# Side-chain chemistry at a nanobody interface with a TfoX domain

A binder for this site on the TfoX N-terminal domain-containing protein from Arthrobacter has to cover a chemically mixed surface. A tryptophan and several aliphatic side chains share a mostly helical face with acidic residues and hydroxyl groups, so burying the nonpolar parts risks stripping water from polar neighbors that then need new partners. All structures and binding effects described here are computed, and none has been measured.

Target sequence: MQSDPAQETLAQRIRQNLSSHPDVREKNMFGGVAFMVDGHLAVSAGRDGDLLVCVDPAHYQDLLIAGGQPAVMGAGRPMGEGWMNVPMDIIADGEALDWWISVGRTSRGG

Starting nanobody (VHH): QVQLVESGGGLVQPGRSLRLSCAASGYNISYDIMAWYRQAPGKQRELVASINSNGARPYADSVKGRFTISRDNGKNTVYLQMNSLKPEDTAVYYCNVFGKNYWGQGTQVTVSS

Predicted structure:
Amino acid sequence: MQSDPAQETLAQRIRQNLSSHPDVREKNMFGGVAFMVDGHLAVSAGRDGDLLVCVDPAHYQDLLIAGGQPAVMGAGRPMGEGWMNVPMDIIADGEALDWWISVGRTSRGG
Amino acid sequence: QVQLVESGGGLVQPGRSLRLSCAASGYNISYDIMAWYRQAPGKQRELVASINSNGARPYADSVKGRFTISRDNGKNTVYLQMNSLKPEDTAVYYCNVFGKNYWGQGTQVTVSS
Repeated sequence: MQSDPAQETLAQRIRQNLSSHPDVREKNMFGGVAFMVDGHLAVSAGRDGDLLVCVDPAHYQDLLIAGGQPAVMGAGRPMGEGWMNVPMDIIADGEALDWWISVGRTSRGG
Repeated sequence: QVQLVESGGGLVQPGRSLRLSCAASGYNISYDIMAWYRQAPGKQRELVASINSNGARPYADSVKGRFTISRDNGKNTVYLQMNSLKPEDTAVYYCNVFGKNYWGQGTQVTVSS
């Protein structure tokens, strides 16, 4: 595994944000540091310092307006409307990061 | 069983203020993202403001600096303070538990000179 400084900085910020939650696991997946919350992938720290967020497709358009971008896999393959990329410059704001992590934590129906 | 009830809407002149309330029953909202949406006639519903359990409060660009979302978890209630109202704010405003399909019936806000 190789760590990019921007990726590791973001992972540390996510880790700090989630530090009081009792069921958080980190996994290295697809070149990112994924955070599993309550057994489900919530967010991932991407290689370039962007945040990958698991989202409810029903909110996809609202989340684009809020600053999210379509998520892509390595070779530029679209990941679909269950996923959103949030650029590093958006989540540099701690309030924005906290909000987007909340989106990932609550993206499941029911 | 779960109910969200919006209130505080009305007809006001431009530049005035209104405060909307959303009282929840049958569900404890303390740990959820709560959201205000609005829908003007002939337009798509849009997210106006939201607040997560930690107090992070993103706003639509069109309302930044004029609207403030807040919550009182002891009263199981979410508020939207709307200042400097403009005719383009005219819409039905809905409260929602983000990520769950719990919606209120809406409250009409009309801003007219």

Residues are numbered sequentially along each chain, not by an antibody convention. Each trial mutates the baseline, meaning the best design so far, and is compared with it.

In the starting model, the binder's CDR2 lies along target E95, D98, W99 and S102. Binder I33 in CDR1 rests on target S102 and V103, and binder F98 in CDR3 meets target H59, L63 and V103. From the framework, Y37 hydrogen-bonds to target D62 and L47 lies against it.

## The CDR loops on the helical face

In trial 1, F98H is predicted to be strongly deleterious. Binder F98 packs against target H59, L63 and V103, whereas the histidine variant cannot be placed reliably on the target. A smaller, more polar ring is probably a poor match for this largely nonpolar patch.

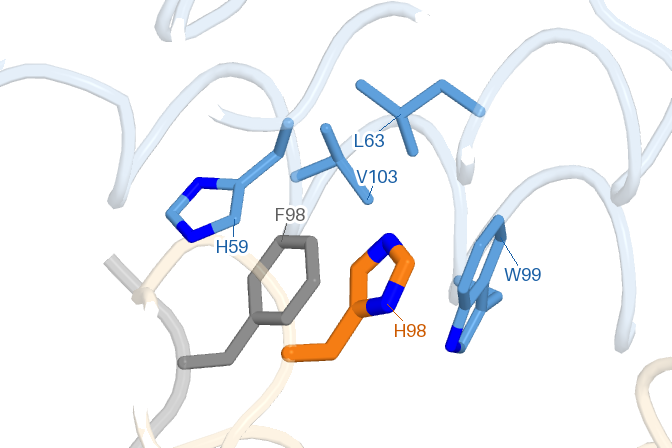
F98H beside target H59, L63, W99 and V103, with the old side chain in gray, the new one in orange and target residues in blue. Dashes in these pictures mark polar contacts in a single prediction; only those that persist from model to model count as bonds in the text.

Trial 2, N52R+P58L+F98H, is also predicted to be strongly deleterious. In the baseline's CDR2, N52 hydrogen-bonds to target D98 and S102, and P58 rests on target W99. The variant has no dependable binding mode. F98H is damaging enough alone that little can be concluded about the other two mutations.

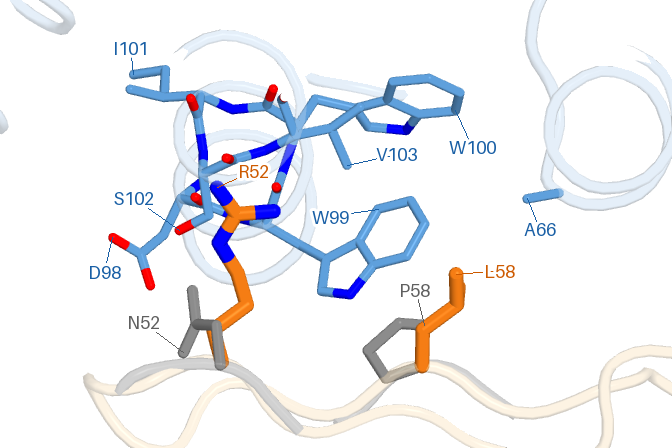
N52R and P58L near target A66, D98, W99 and S102, with the variant laid onto the baseline's pose.

The prediction for N52Y in trial 3 is deleterious, though less severely so. The binder's compact amide hydrogen-bonds to the backbone and side chain of target D98, and also to S102. With tyrosine, the pose becomes uncertain, plausibly because its hydroxyl sits too far from the backbone to reproduce these short-range bonds.

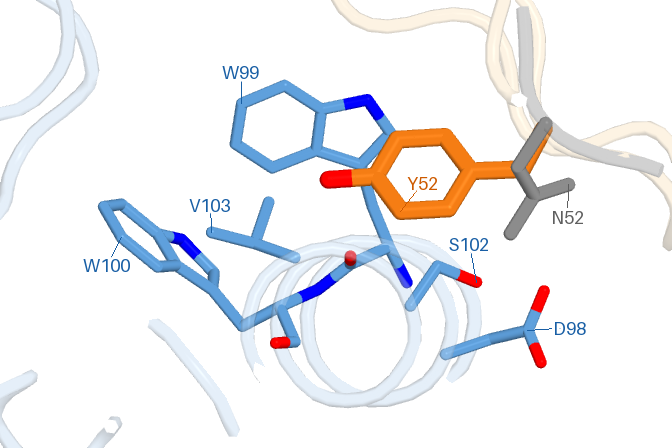
N52Y near target D98, W99 and S102, with the variant superposed on the baseline's pose.

Trial 4 combines I33M+G55D+F98Y and is predicted to be highly deleterious. It alters the binder's packing on target S102 and V103, puts an acid where G55 grazes target E95, and adds a hydroxyl to the ring beside target L63. No reliable complex emerges. Charge repulsion and disturbed packing are both possible, but their effects cannot be separated.

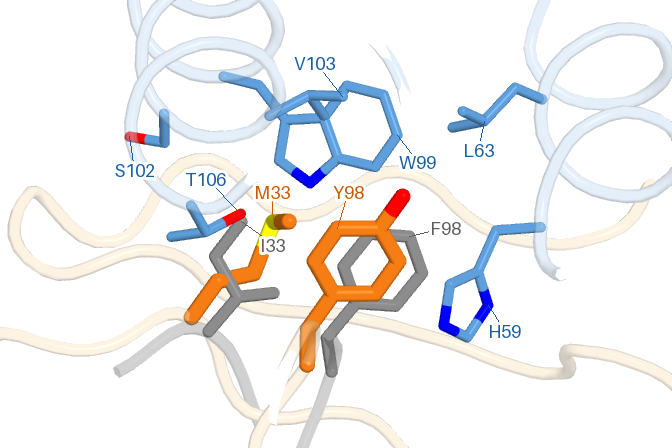
F98Y and I33M with target H59, L63, S102 and V103.

N52K, in trial 5, is predicted to be strongly deleterious. Lysine might seem a natural partner for target D98, yet the binder loses its well-defined pose. As with tyrosine, the likely problem is geometry: a long side chain ending in an amine cannot stand in for a short amide that both donates and accepts hydrogen bonds.

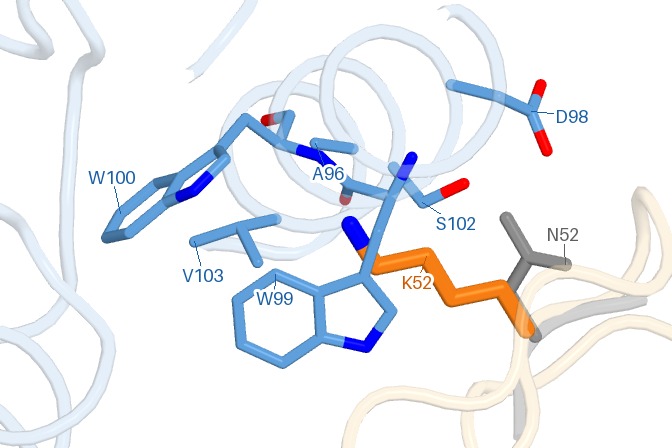
N52K near target D98, W99 and S102, with the variant placed on the baseline's pose.

For F98L in trial 6, the predicted effect is again very deleterious. Leucine keeps the nonpolar character that binder F98 presents to target H59, L63 and V103, but the variant has no trustworthy pose. Taken with F98H, this suggests that the size and flat shape of the phenyl ring matter as well as its hydrophobicity.

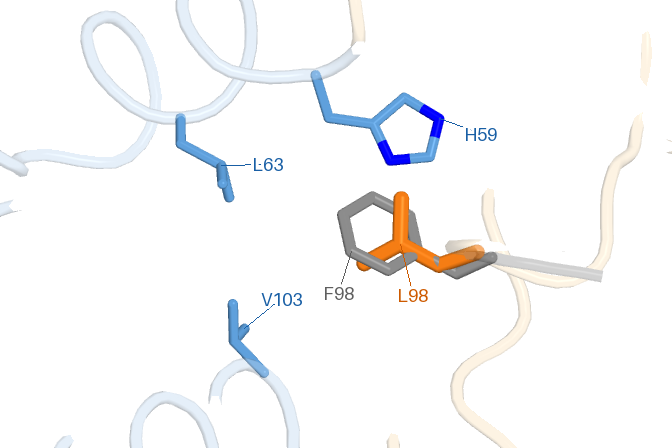
F98L with target H59, L63 and V103.

Trial 7 introduces G99L, which is predicted to be severely deleterious. Binder G99, in CDR3, only brushes target D56, H59, T106 and G109, and the leucine variant cannot be positioned with confidence. A branched hydrocarbon may fit poorly among these mostly polar neighbors, with nothing to offer their hydrogen-bonding groups.

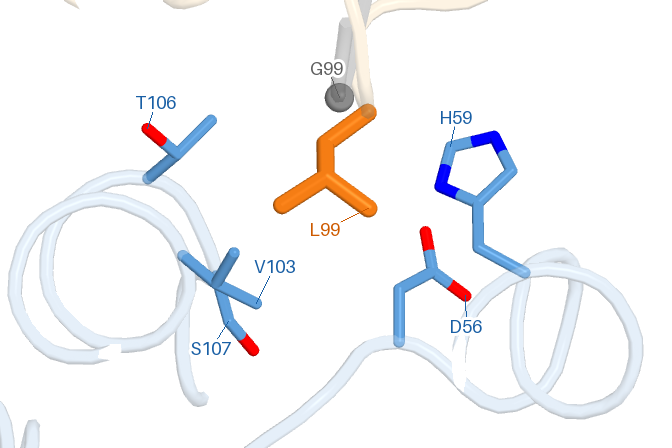
G99L with target D56, H59, T106 and S107.

## CDR2 and the surrounding loops

In trial 8, G55A is predicted to be neutral. Binder A55 packs on target E95, which glycine hardly reaches, and binder R57 gains packing and a backbone hydrogen bond with target W99. Meanwhile, binder A56 loses its packing on target E95 and W99, and binder N52 its packing on S102. The gains and losses appear to cancel, and the starting design remains the baseline.

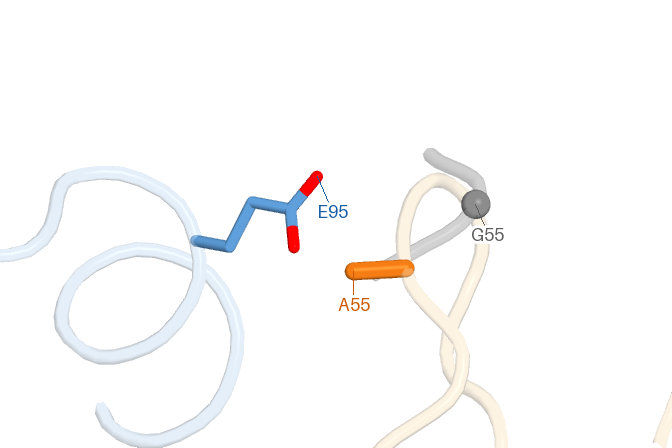
G55A beside target E95.

Trial 9, Y31N+P58Y+K100R, is predicted to be strongly beneficial. Binder Y58 keeps proline's contact with target W99 and extends to A66. Nearby, binder A56 gains packing on target D98, and binder R57 forms a salt bridge with target E95. Binder position 31 in CDR1 has no persistent contact before or after, and position 100 in CDR3 gives up a faint touch on target G110.

The contacts point toward P58Y, which may cover more nonpolar surface and let CDR2 settle differently, but no variant isolates it. All three mutations enter the new baseline.

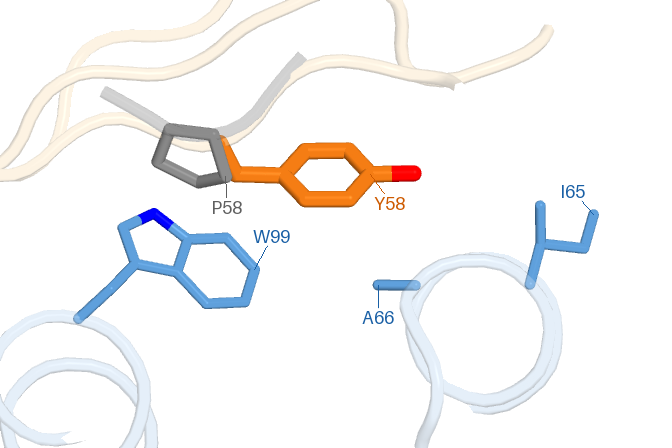
P58Y with target I65, A66 and W99.

A strongly deleterious effect is predicted for I33V+A56L+Y58F in trial 10, and the variant's placement is unreliable. Valine shortens the binder side chain lying on target S102 and V103. Leucine adds bulk where binder A56 fits against target E95, D98 and W99, and phenylalanine removes the hydroxyl from the ring on target A66 and W99. Crowding at position 56 is a reasonable suspicion, though not an established cause.

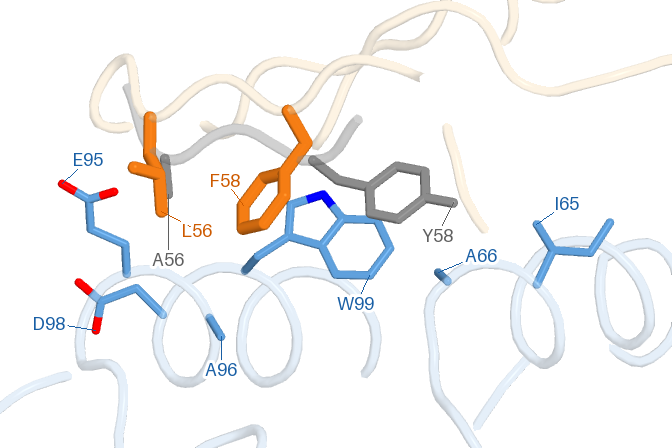
Y58F and A56L with target A66, E95, D98 and W99.

Trial 11, I33E+R57S+F98P, is likewise predicted to be highly deleterious and yields no credible pose. It places a charge by target V103, removes the arginine that pairs with target E95, and replaces the binder's ring on target H59 and V103 with a backbone-restricting proline. Any of these could contribute.

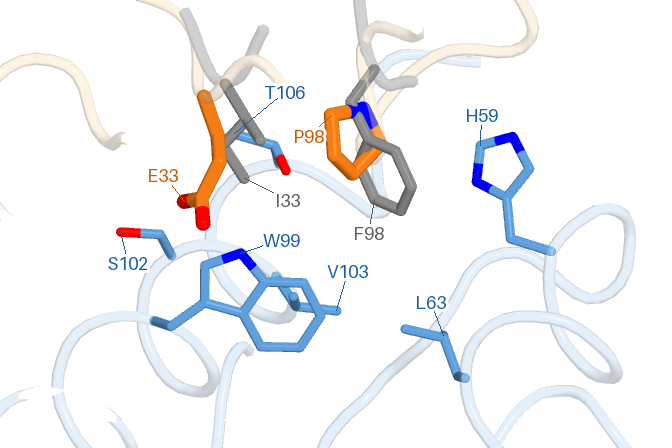
I33E and F98P with target H59, L63, S102 and V103.

## The CDR2 residues around target D98 and W99

In trial 12, S50T is predicted to be strongly deleterious. Binder T50 retains serine's hydrogen bond and packing with target W99, so the losses lie elsewhere. Binder I33 no longer packs on target V103, L47 leaves target D62, and N52 loses its bond to the backbone of target D98. The extra methyl group may act as a wedge, loosening neighboring contacts while preserving its own.

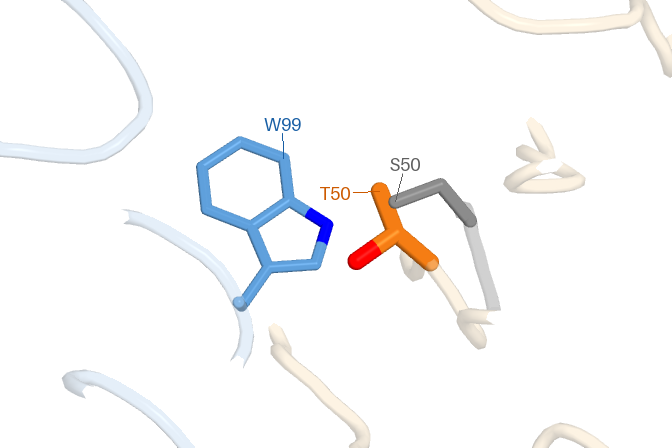
S50T beside target W99.

Y58L, in trial 13, is predicted to be neutral and is not carried forward. Binder L58 packs on target A66 and W99 just as tyrosine does. This position therefore seems to need nonpolar bulk, with no particular requirement for a ring or a hydroxyl.

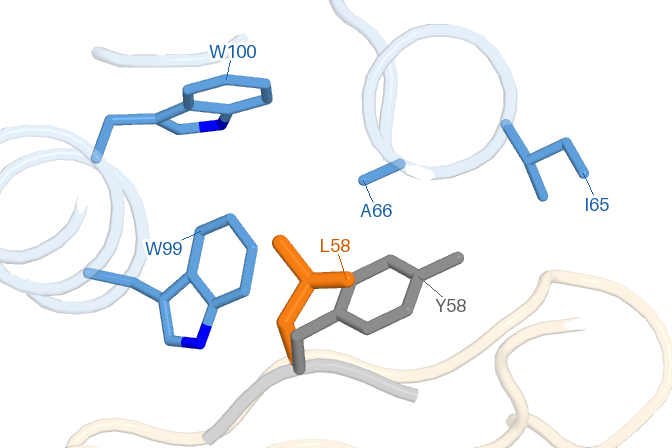
Y58L with target I65, A66 and W99.

The combination S50N+N52Y+R57V in trial 14 is predicted to be very deleterious, and the binder adopts a different pose. Binder N50 loses serine's hold on target W99 and only skims S102. Binder Y52 lies on target H59 and D62, away from asparagine's partners, while V57 keeps neither of arginine's links to target E95. Losing these polar anchors together probably leaves CDR2 unable to hold its original position.

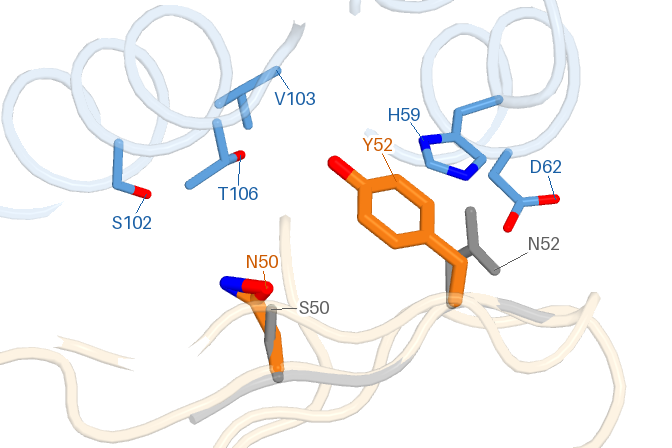
N52Y and S50N with target H59, D62 and S102, with the baseline binder laid onto the new pose.

Trial 15 makes N54D, with a strongly deleterious predicted effect. Binder N54 packs on target D98 and hydrogen-bonds to it, whereas D54 makes no lasting contact. Binder N52 also loses a hydrogen bond to that aspartate. The shape is nearly unchanged, so the likely cause is replacing a donor with a negative charge opposite another carboxylate.

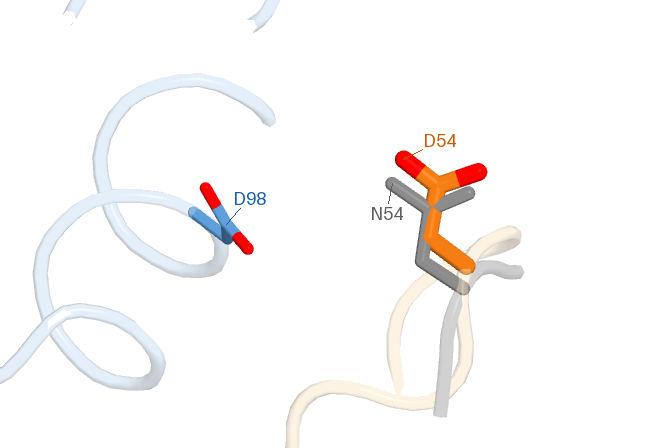
N54D beside target D98.

## CDR3 beside target H59 and T106

In trial 16, G99D is predicted to be strongly beneficial. Binder G99 makes only glancing contact with target H59 in this baseline. D99 packs on target T106, hydrogen-bonds to it, and forms a backbone hydrogen bond with target R108. Binder F98 also gains a backbone hydrogen bond with target H59.

These bonds appear to outweigh the like charge of nearby target D56. The contrast with G99L, although tested on an earlier baseline, suggests that there is room here for a side chain if it is short and polar. G99D joins the baseline.

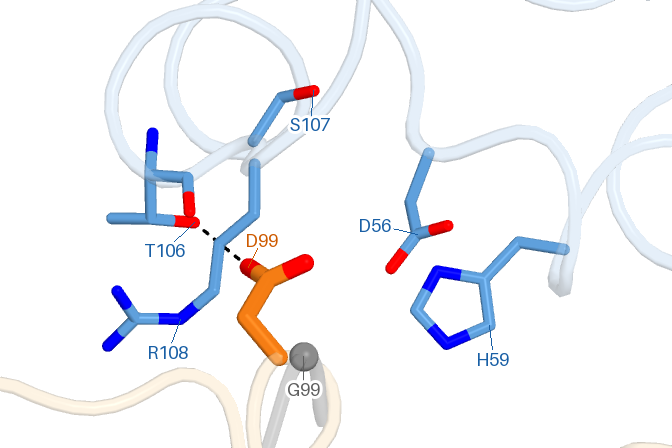
G99D with target D56, H59, T106 and R108.

F98R, in trial 17, is predicted to be severely deleterious. Binder F98 now packs on target H59 and shares a backbone hydrogen bond with it, but the arginine variant has no well-supported pose. A flexible, charged side chain presumably cannot reproduce the phenyl ring's fit.

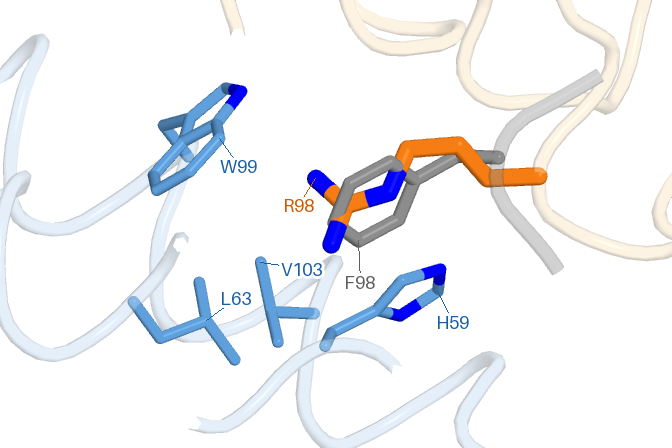
F98R near target H59, L63 and V103, with the variant overlaid on the baseline's pose.

## The resulting interface

The best design is that of trial 16, which carries Y31N+P58Y+G99D+K100R. Its interface is modelled with confidence, and it is predicted to be much better than the start.

Final sequence: QVQLVESGGGLVQPGRSLRLSCAASGYNISNDIMAWYRQAPGKQRELVASINSNGARYYADSVKGRFTISRDNGKNTVYLQMNSLKPEDTAVYYCNVFDRNYWGQGTQVTVSS

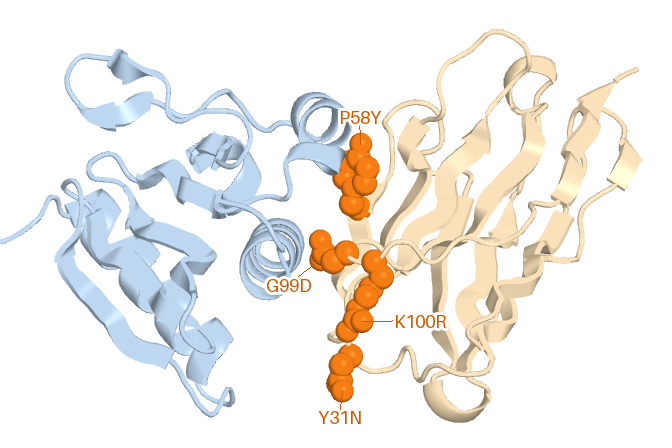
The whole final complex, with the target in pale blue, the binder in pale orange and side chains that differ from the start as orange spheres.

The predictions favor short polar side chains where CDR2 meets the target helix: binder S50 against target W99, N52 against D98 and S102, and an uncharged N54 against D98. In CDR3 they favor phenylalanine at binder position 98, against target H59, followed by an aspartate that hydrogen-bonds to target T106. Binder position 58 accepts either tyrosine or leucine over target A66 and W99.

Binder I33 on target S102 and V103, the small A56, and R57 paired with target E95 complete the loop contacts, although they are only mutated in combinations. Framework Y37 and L47 hold target D62 and are untested.

The predictions argue against added bulk at binder positions 50 and 52, an acid at 54, leucine at 99, and every tested replacement of F98. Charge alone is a poor guide, since lysine is disfavored beside target D98 while aspartate is favored near target D56. This surface appears to reward side chains with the right length and shape to complete its hydrogen bonds.